Interviewer: The target is a thioredoxin domain-containing protein from Neoptera: MQRLGIQTVRTSRSLLGSRLYTTAPAQEQVVPAAFKVQDHKDFDERVMNSKVPVIVDFFATWCNPCRMLTPRIETVVAEKQGKILLAKVDIDEHTDLALDYHVGSVPVLIAMKDGKVLERIVGLQDTDKLRQFVNKYAE

The starting nanobody, numbered sequentially rather than by an antibody scheme, is: QVQLVESGGGLVQAGGSLRLSCAASGFIPNAKIAAWYRQAPGKEREWVAAIFVEAGVLKYADSVKGRFTISRDNAKNTVYLQMNSLKPEDTAVYYCYVTDLDYYWGQGTQVTVSA

Designer: None of these binders has been made or assayed, so every structure and outcome is a computed prediction.

Interviewer: Is the binder variant with Glu54Gln in CDR2 and Tyr103Arg in CDR3 an improvement over the start?

Designer: No, it's a predicted step backward. Gln54 keeps the hydrogen bond to target Ser105. Arg103 lies against target His102, as the tyrosine does, and adds hydrogen bonds to it and the target's Asp100 backbone. However, binder Tyr97 loses its own bond to His102, which may offset those gains.

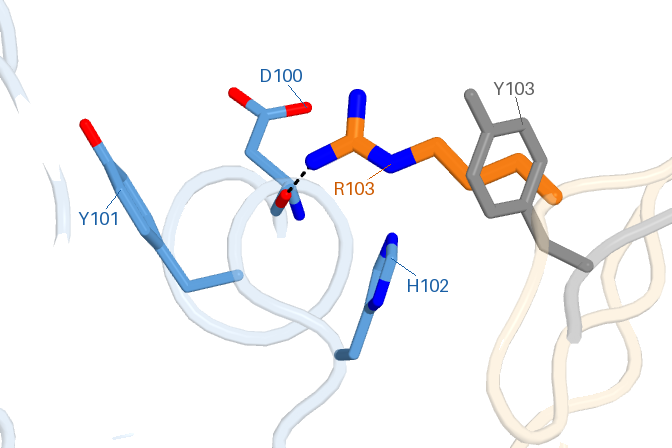
Tyr103Arg, with the old side chain gray, the new one orange, and target Asp100, Tyr101 and His102 blue. Here and below, any dashes link polar atoms that lie close in one sampled model; the discussion ignores those that don't recur across predictions.

Interviewer: Would Lys32Ile, Ala35Met, Phe52Tyr and Lys59Arg together be considered affinity-maturing?

Designer: No, they sharply erode predicted affinity. In the starting design, Phe52 covers target Thr95, Ala98, Leu99, Val103 and Gly104, while Lys59 forms a salt bridge with target Asp92. Disturbing either could be costly, but the variant cannot be placed reliably.

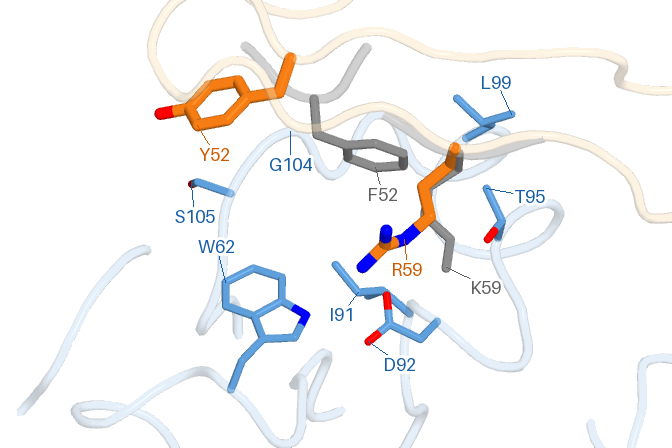
Phe52Tyr and Lys59Arg, overlaid on the earlier pose near target Asp92, Thr95 and Leu99.

Interviewer: Is binding better after Tyr103Ser, or not?

Designer: Not better; about unchanged in the prediction. Serine trades the ring's packing against target His102 for a hydrogen bond, apparently an even exchange.

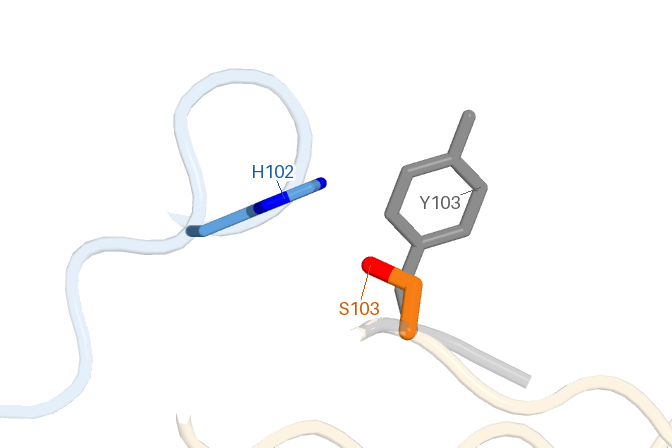
Tyr103Ser beside target His102.

Interviewer: Is Val53Ala, in CDR2, an improvement over the running best?

Designer: No, it's computed to be a step backward. Val53 only grazes target Gly104, and the variant's placement is uncertain, so contacts don't explain the loss.

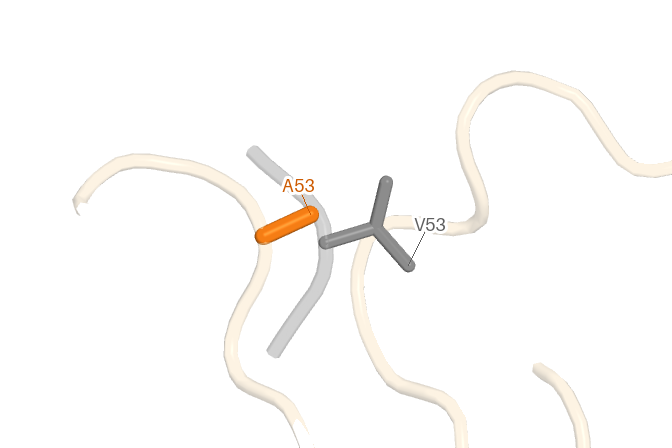
Val53Ala, with no target residue close enough to draw.

Interviewer: Would Ala50Phe count as an affinity-maturing swap?

Designer: No, expected affinity falls steeply. Ala50 in CDR2 sits against target Leu99. A phenyl ring probably cannot fit where that methyl group does, though there is no dependable pose to confirm it.

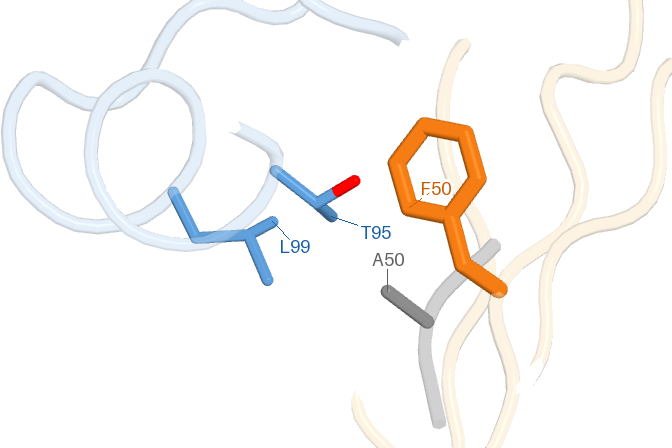
Ala50Phe near target Thr95 and Leu99.

Interviewer: Is binding better after Ile33Leu, Ala50Glu, Lys59Phe and Thr99Ser?

Designer: No, it's predicted to be far worse, with no clear binding arrangement. Plausible causes include putting a charge beside hydrophobic target Leu99 and removing the salt bridge to target Asp92, but the swaps can't be separated.

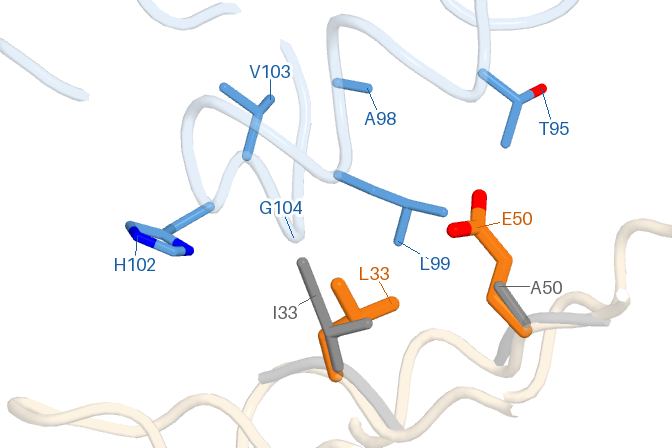
Ile33Leu and Ala50Glu, overlaid on the earlier pose near target Leu99, His102 and Gly104.

Interviewer: Does Phe52Leu with Val53Ala improve on the running best?

Designer: No, it's modelled as on par. Leucine only brushes the patch that phenylalanine covers, and position 53 stays marginal. The contacts don't explain why this pair holds up when Val53Ala alone does not.

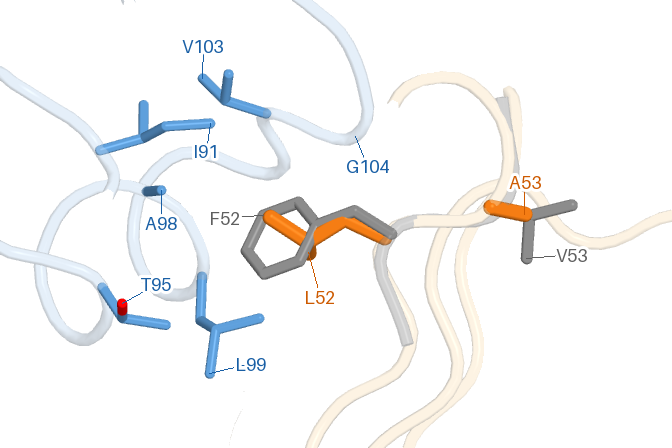
Phe52Leu and Val53Ala near target Ile91, Leu99, Val103 and Gly104.

Interviewer: Would Glu54Gln, Ala55Gly, Thr99Leu and Tyr103Arg be an affinity-maturing set?

Designer: Yes, predicted affinity rises greatly, and this becomes the running best. Gln54 now rests against target Trp62, Ser105 and Val106, hydrogen bonding to the Val106 backbone instead of Ser105. Gly55 largely gives up alanine's contact with Trp62. Binder Leu99 packs against target His102, which threonine hardly reaches, and Arg103 hydrogen bonds to that histidine.

The swaps at 54 and 103 lose ground as a pair, so Ala55Gly, Thr99Leu or both make the difference. Glycine may let CDR2 settle differently, while leucine offers the histidine ring more nonpolar surface.

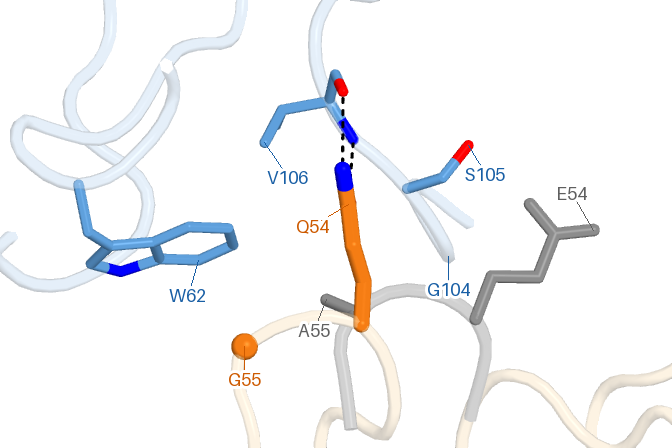
Glu54Gln and Ala55Gly near target Trp62, Ser105 and Val106.

Interviewer: Is binding better after Lys32Glu in CDR1, or not?

Designer: Not better; essentially unchanged in the model, so it isn't kept. Both side chains lie against target Gly104, and glutamate adds a hydrogen bond to target Ser105. That bond may only repay the cost of shedding water.

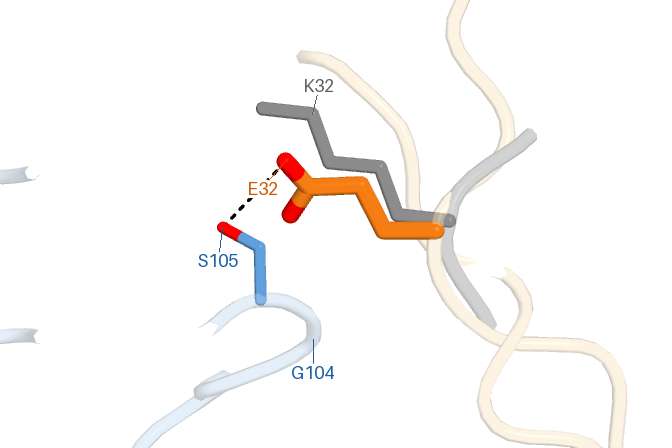
Lys32Glu beside target Gly104 and Ser105.

Interviewer: Is the variant with Gly55Ala, Lys59Arg, Tyr97Val and Arg103Lys an improvement?

Designer: No, it's a large predicted step backward, without a trustworthy pose. In the running best, Lys59 hydrogen bonds to the target's Asp92 backbone, and Tyr97 and Arg103 both bond to target His102. Exchanging lysine and arginine preserves charge but alters reach and geometry, so several bonds may suffer at once.

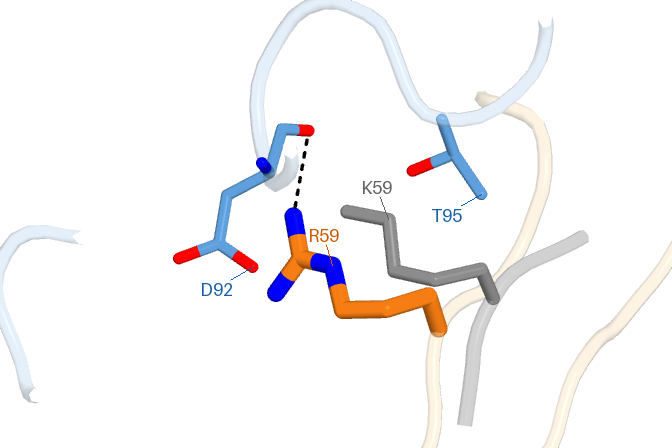
Lys59Arg near target Asp92 and Thr95.

Interviewer: Would Ile33Val be considered affinity-maturing?

Designer: Yes, it matures predicted affinity and joins the running best. One carbon shorter, this CDR1 residue keeps its contact with target Gly104 but leaves target Leu99. Binder Ala50 also loses that leucine, and Phe52 loses target Ala98. Lost contacts don't explain a gain, though relief of crowding is possible.

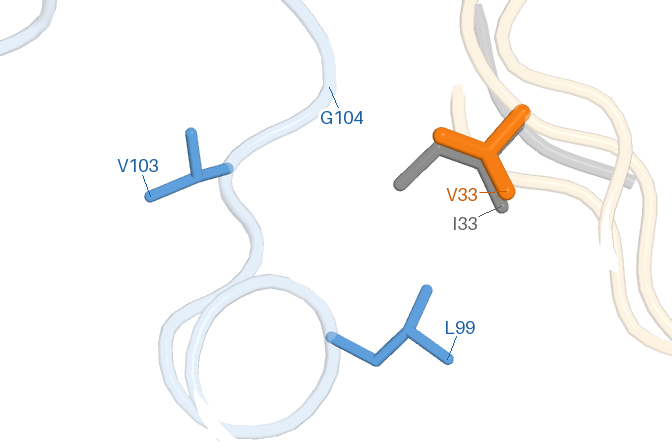
Ile33Val near target Leu99, Val103 and Gly104.

Interviewer: Is binding better after Gln54Met, Val57Thr, Tyr97Phe and Leu99Arg?

Designer: No, it's expected to be much worse, and the pose is unresolved. Methionine cannot replace glutamine's hydrogen bond to target Val106, threonine brings polarity beside target Trp62, and arginine puts a charge where leucine meets target His102. Any of these could contribute.

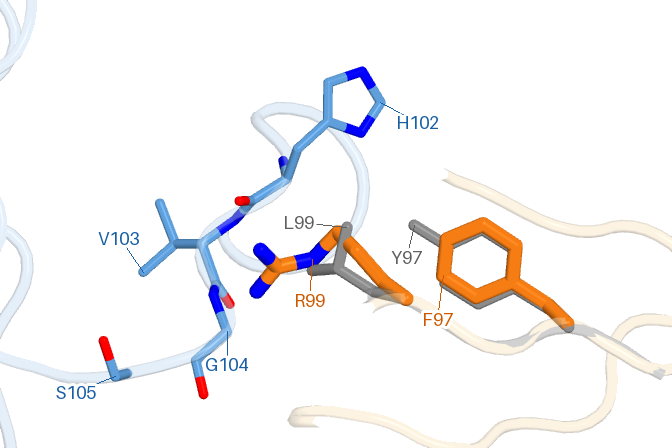
Leu99Arg and Tyr97Phe, overlaid on the earlier pose near target His102, Val103 and Gly104.

Interviewer: Is Phe52Tyr with Arg103Asn an improvement over the running best?

Designer: No, it's a modelled step backward. Tyr52 keeps target Ile91 and Leu99, trades Thr95 for Gly104, and hydrogen bonds to the target's Val103 backbone. The shorter Asn103 loses arginine's bond and packing with target His102. That loss, or the cost of burying a hydroxyl, may outweigh the new bond.

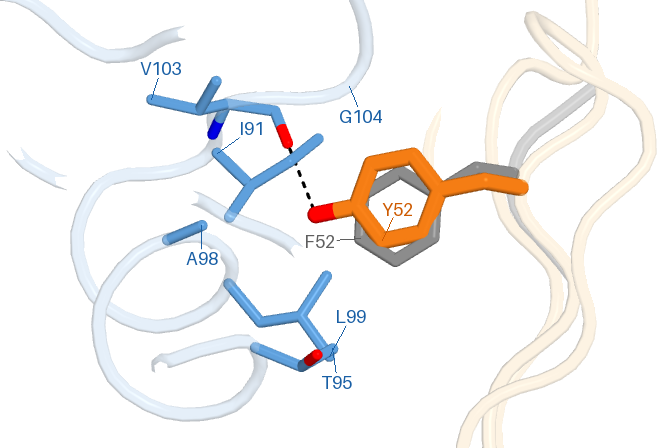
Phe52Tyr near target Ile91, Leu99, Val103 and Gly104.

Interviewer: Would the binder's Leu99Asn be an affinity-maturing swap?

Designer: No, it severely erodes computed affinity. Asparagine gains a hydrogen bond to the backbone of target His102 but gives up leucine's packing against that residue. As the only swap here, it suggests that nonpolar contact is worth much more at this position than a polar bond.

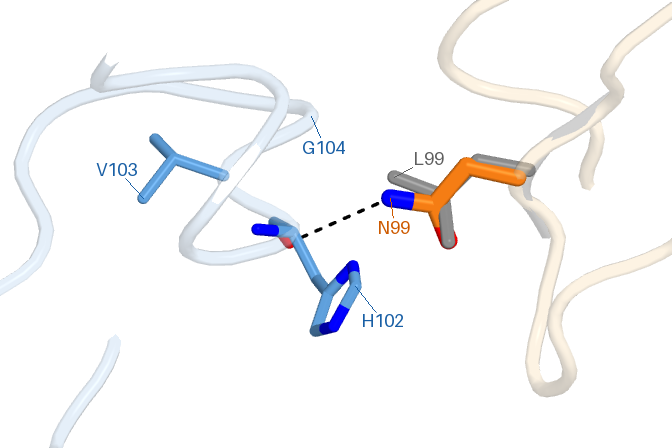
Leu99Asn beside target His102, Val103 and Gly104.

Interviewer: Is binding better after Lys32Tyr, Phe52Gly, Gly55Phe and Val57Ile, or not?

Designer: It's far worse by prediction, and no convincing complex emerges. Glycine removes the ring lying on target Ile91, Thr95 and Leu99, while Phe55 adds bulk near target Trp62. A cavity in one place and crowding in another are reasonable suspects.

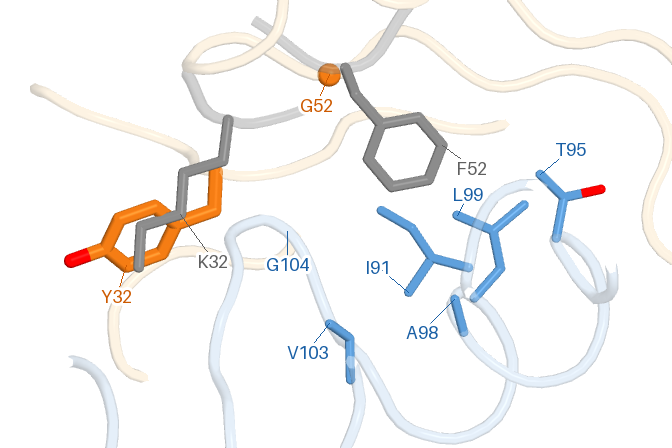
Phe52Gly and Lys32Tyr near target Ile91, Thr95, Leu99 and Gly104.

Interviewer: Is the Lys59Gln variant an improvement?

Designer: No, it's a major step backward in predicted binding. Lysine lies along target Asp92 and Thr95 and bonds to the Asp92 backbone. The shorter, neutral glutamine holds no lasting contact, and the binder shifts on the target, suggesting that Lys59 anchors its orientation.

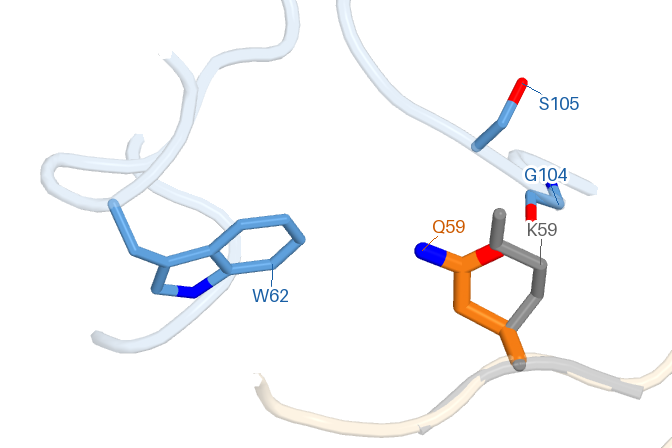
Lys59Gln in an overlay of the two binders, with target Trp62, Gly104 and Ser105.

Interviewer: Would Lys32Glu with the binder's Asp100Gly be considered affinity-maturing?

Designer: Yes, the pair matures predicted affinity and is kept. Glu32 again adds a hydrogen bond to target Ser105, and Phe52 picks up target Gly104. Position 100 in CDR3 has no stable target contact before or after. Since Lys32Glu alone is neutral in the earlier Ile33 background, Gly100 may help indirectly, through loop flexibility or by offsetting the added negative charge.

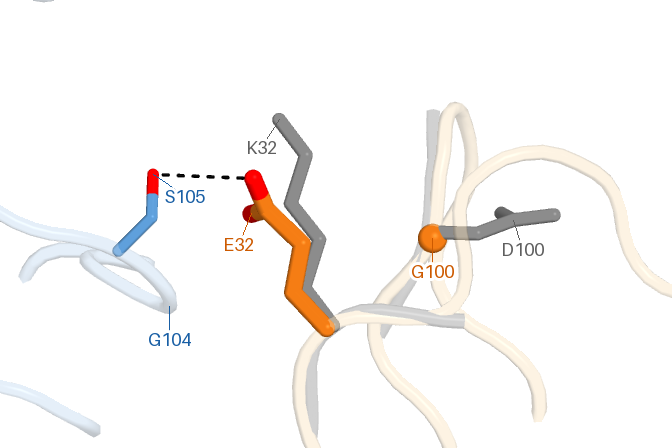
Lys32Glu and Asp100Gly, with target Gly104 and Ser105.

Interviewer: Which design comes out best overall?

Designer: The one carrying Lys32Glu, Ile33Val, Glu54Gln, Ala55Gly, Thr99Leu, Asp100Gly and Tyr103Arg. It is predicted to bind far better than the start, with a confidently modelled interface: QVQLVESGGGLVQAGGSLRLSCAASGFIPNAEVAAWYRQAPGKEREWVAAIFVQGGVLKYADSVKGRFTISRDNAKNTVYLQMNSLKPEDTAVYYCYVLGLDRYWGQGTQVTVSA

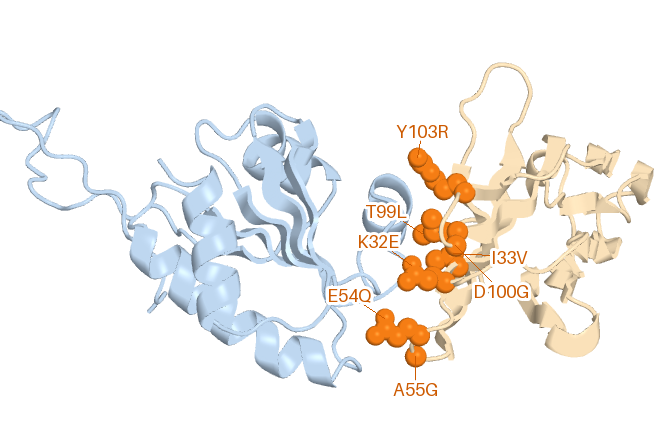
The whole final complex, with the target pale blue, the binder pale orange and the changed side chains as orange spheres.

Interviewer: What does this target want from a binder?

Designer: The predictions favor hydrophobic cover around the target's Thr95 and Leu99 helix, supplied by binder Trp47 and Phe52, with a small residue at 50 and valine at 33. They favor lysine at 59 to hold target Asp92. At target His102, they favor a nonpolar leucine at binder 99, accompanied by a hydrogen-bonding Arg103.

Along the target's Trp62 and Gly104 to Val106 loops, the favored design uses Val57 for packing and Gln54 and Glu32 for hydrogen bonds. It also has glycines at binder 55 and 100, though neither is assessed alone.

The clearest things to avoid are bulk at binder 50, glutamine at 59 and asparagine at 99. In these predictions, an added hydrogen bond is no guarantee of better binding, especially when it costs good packing.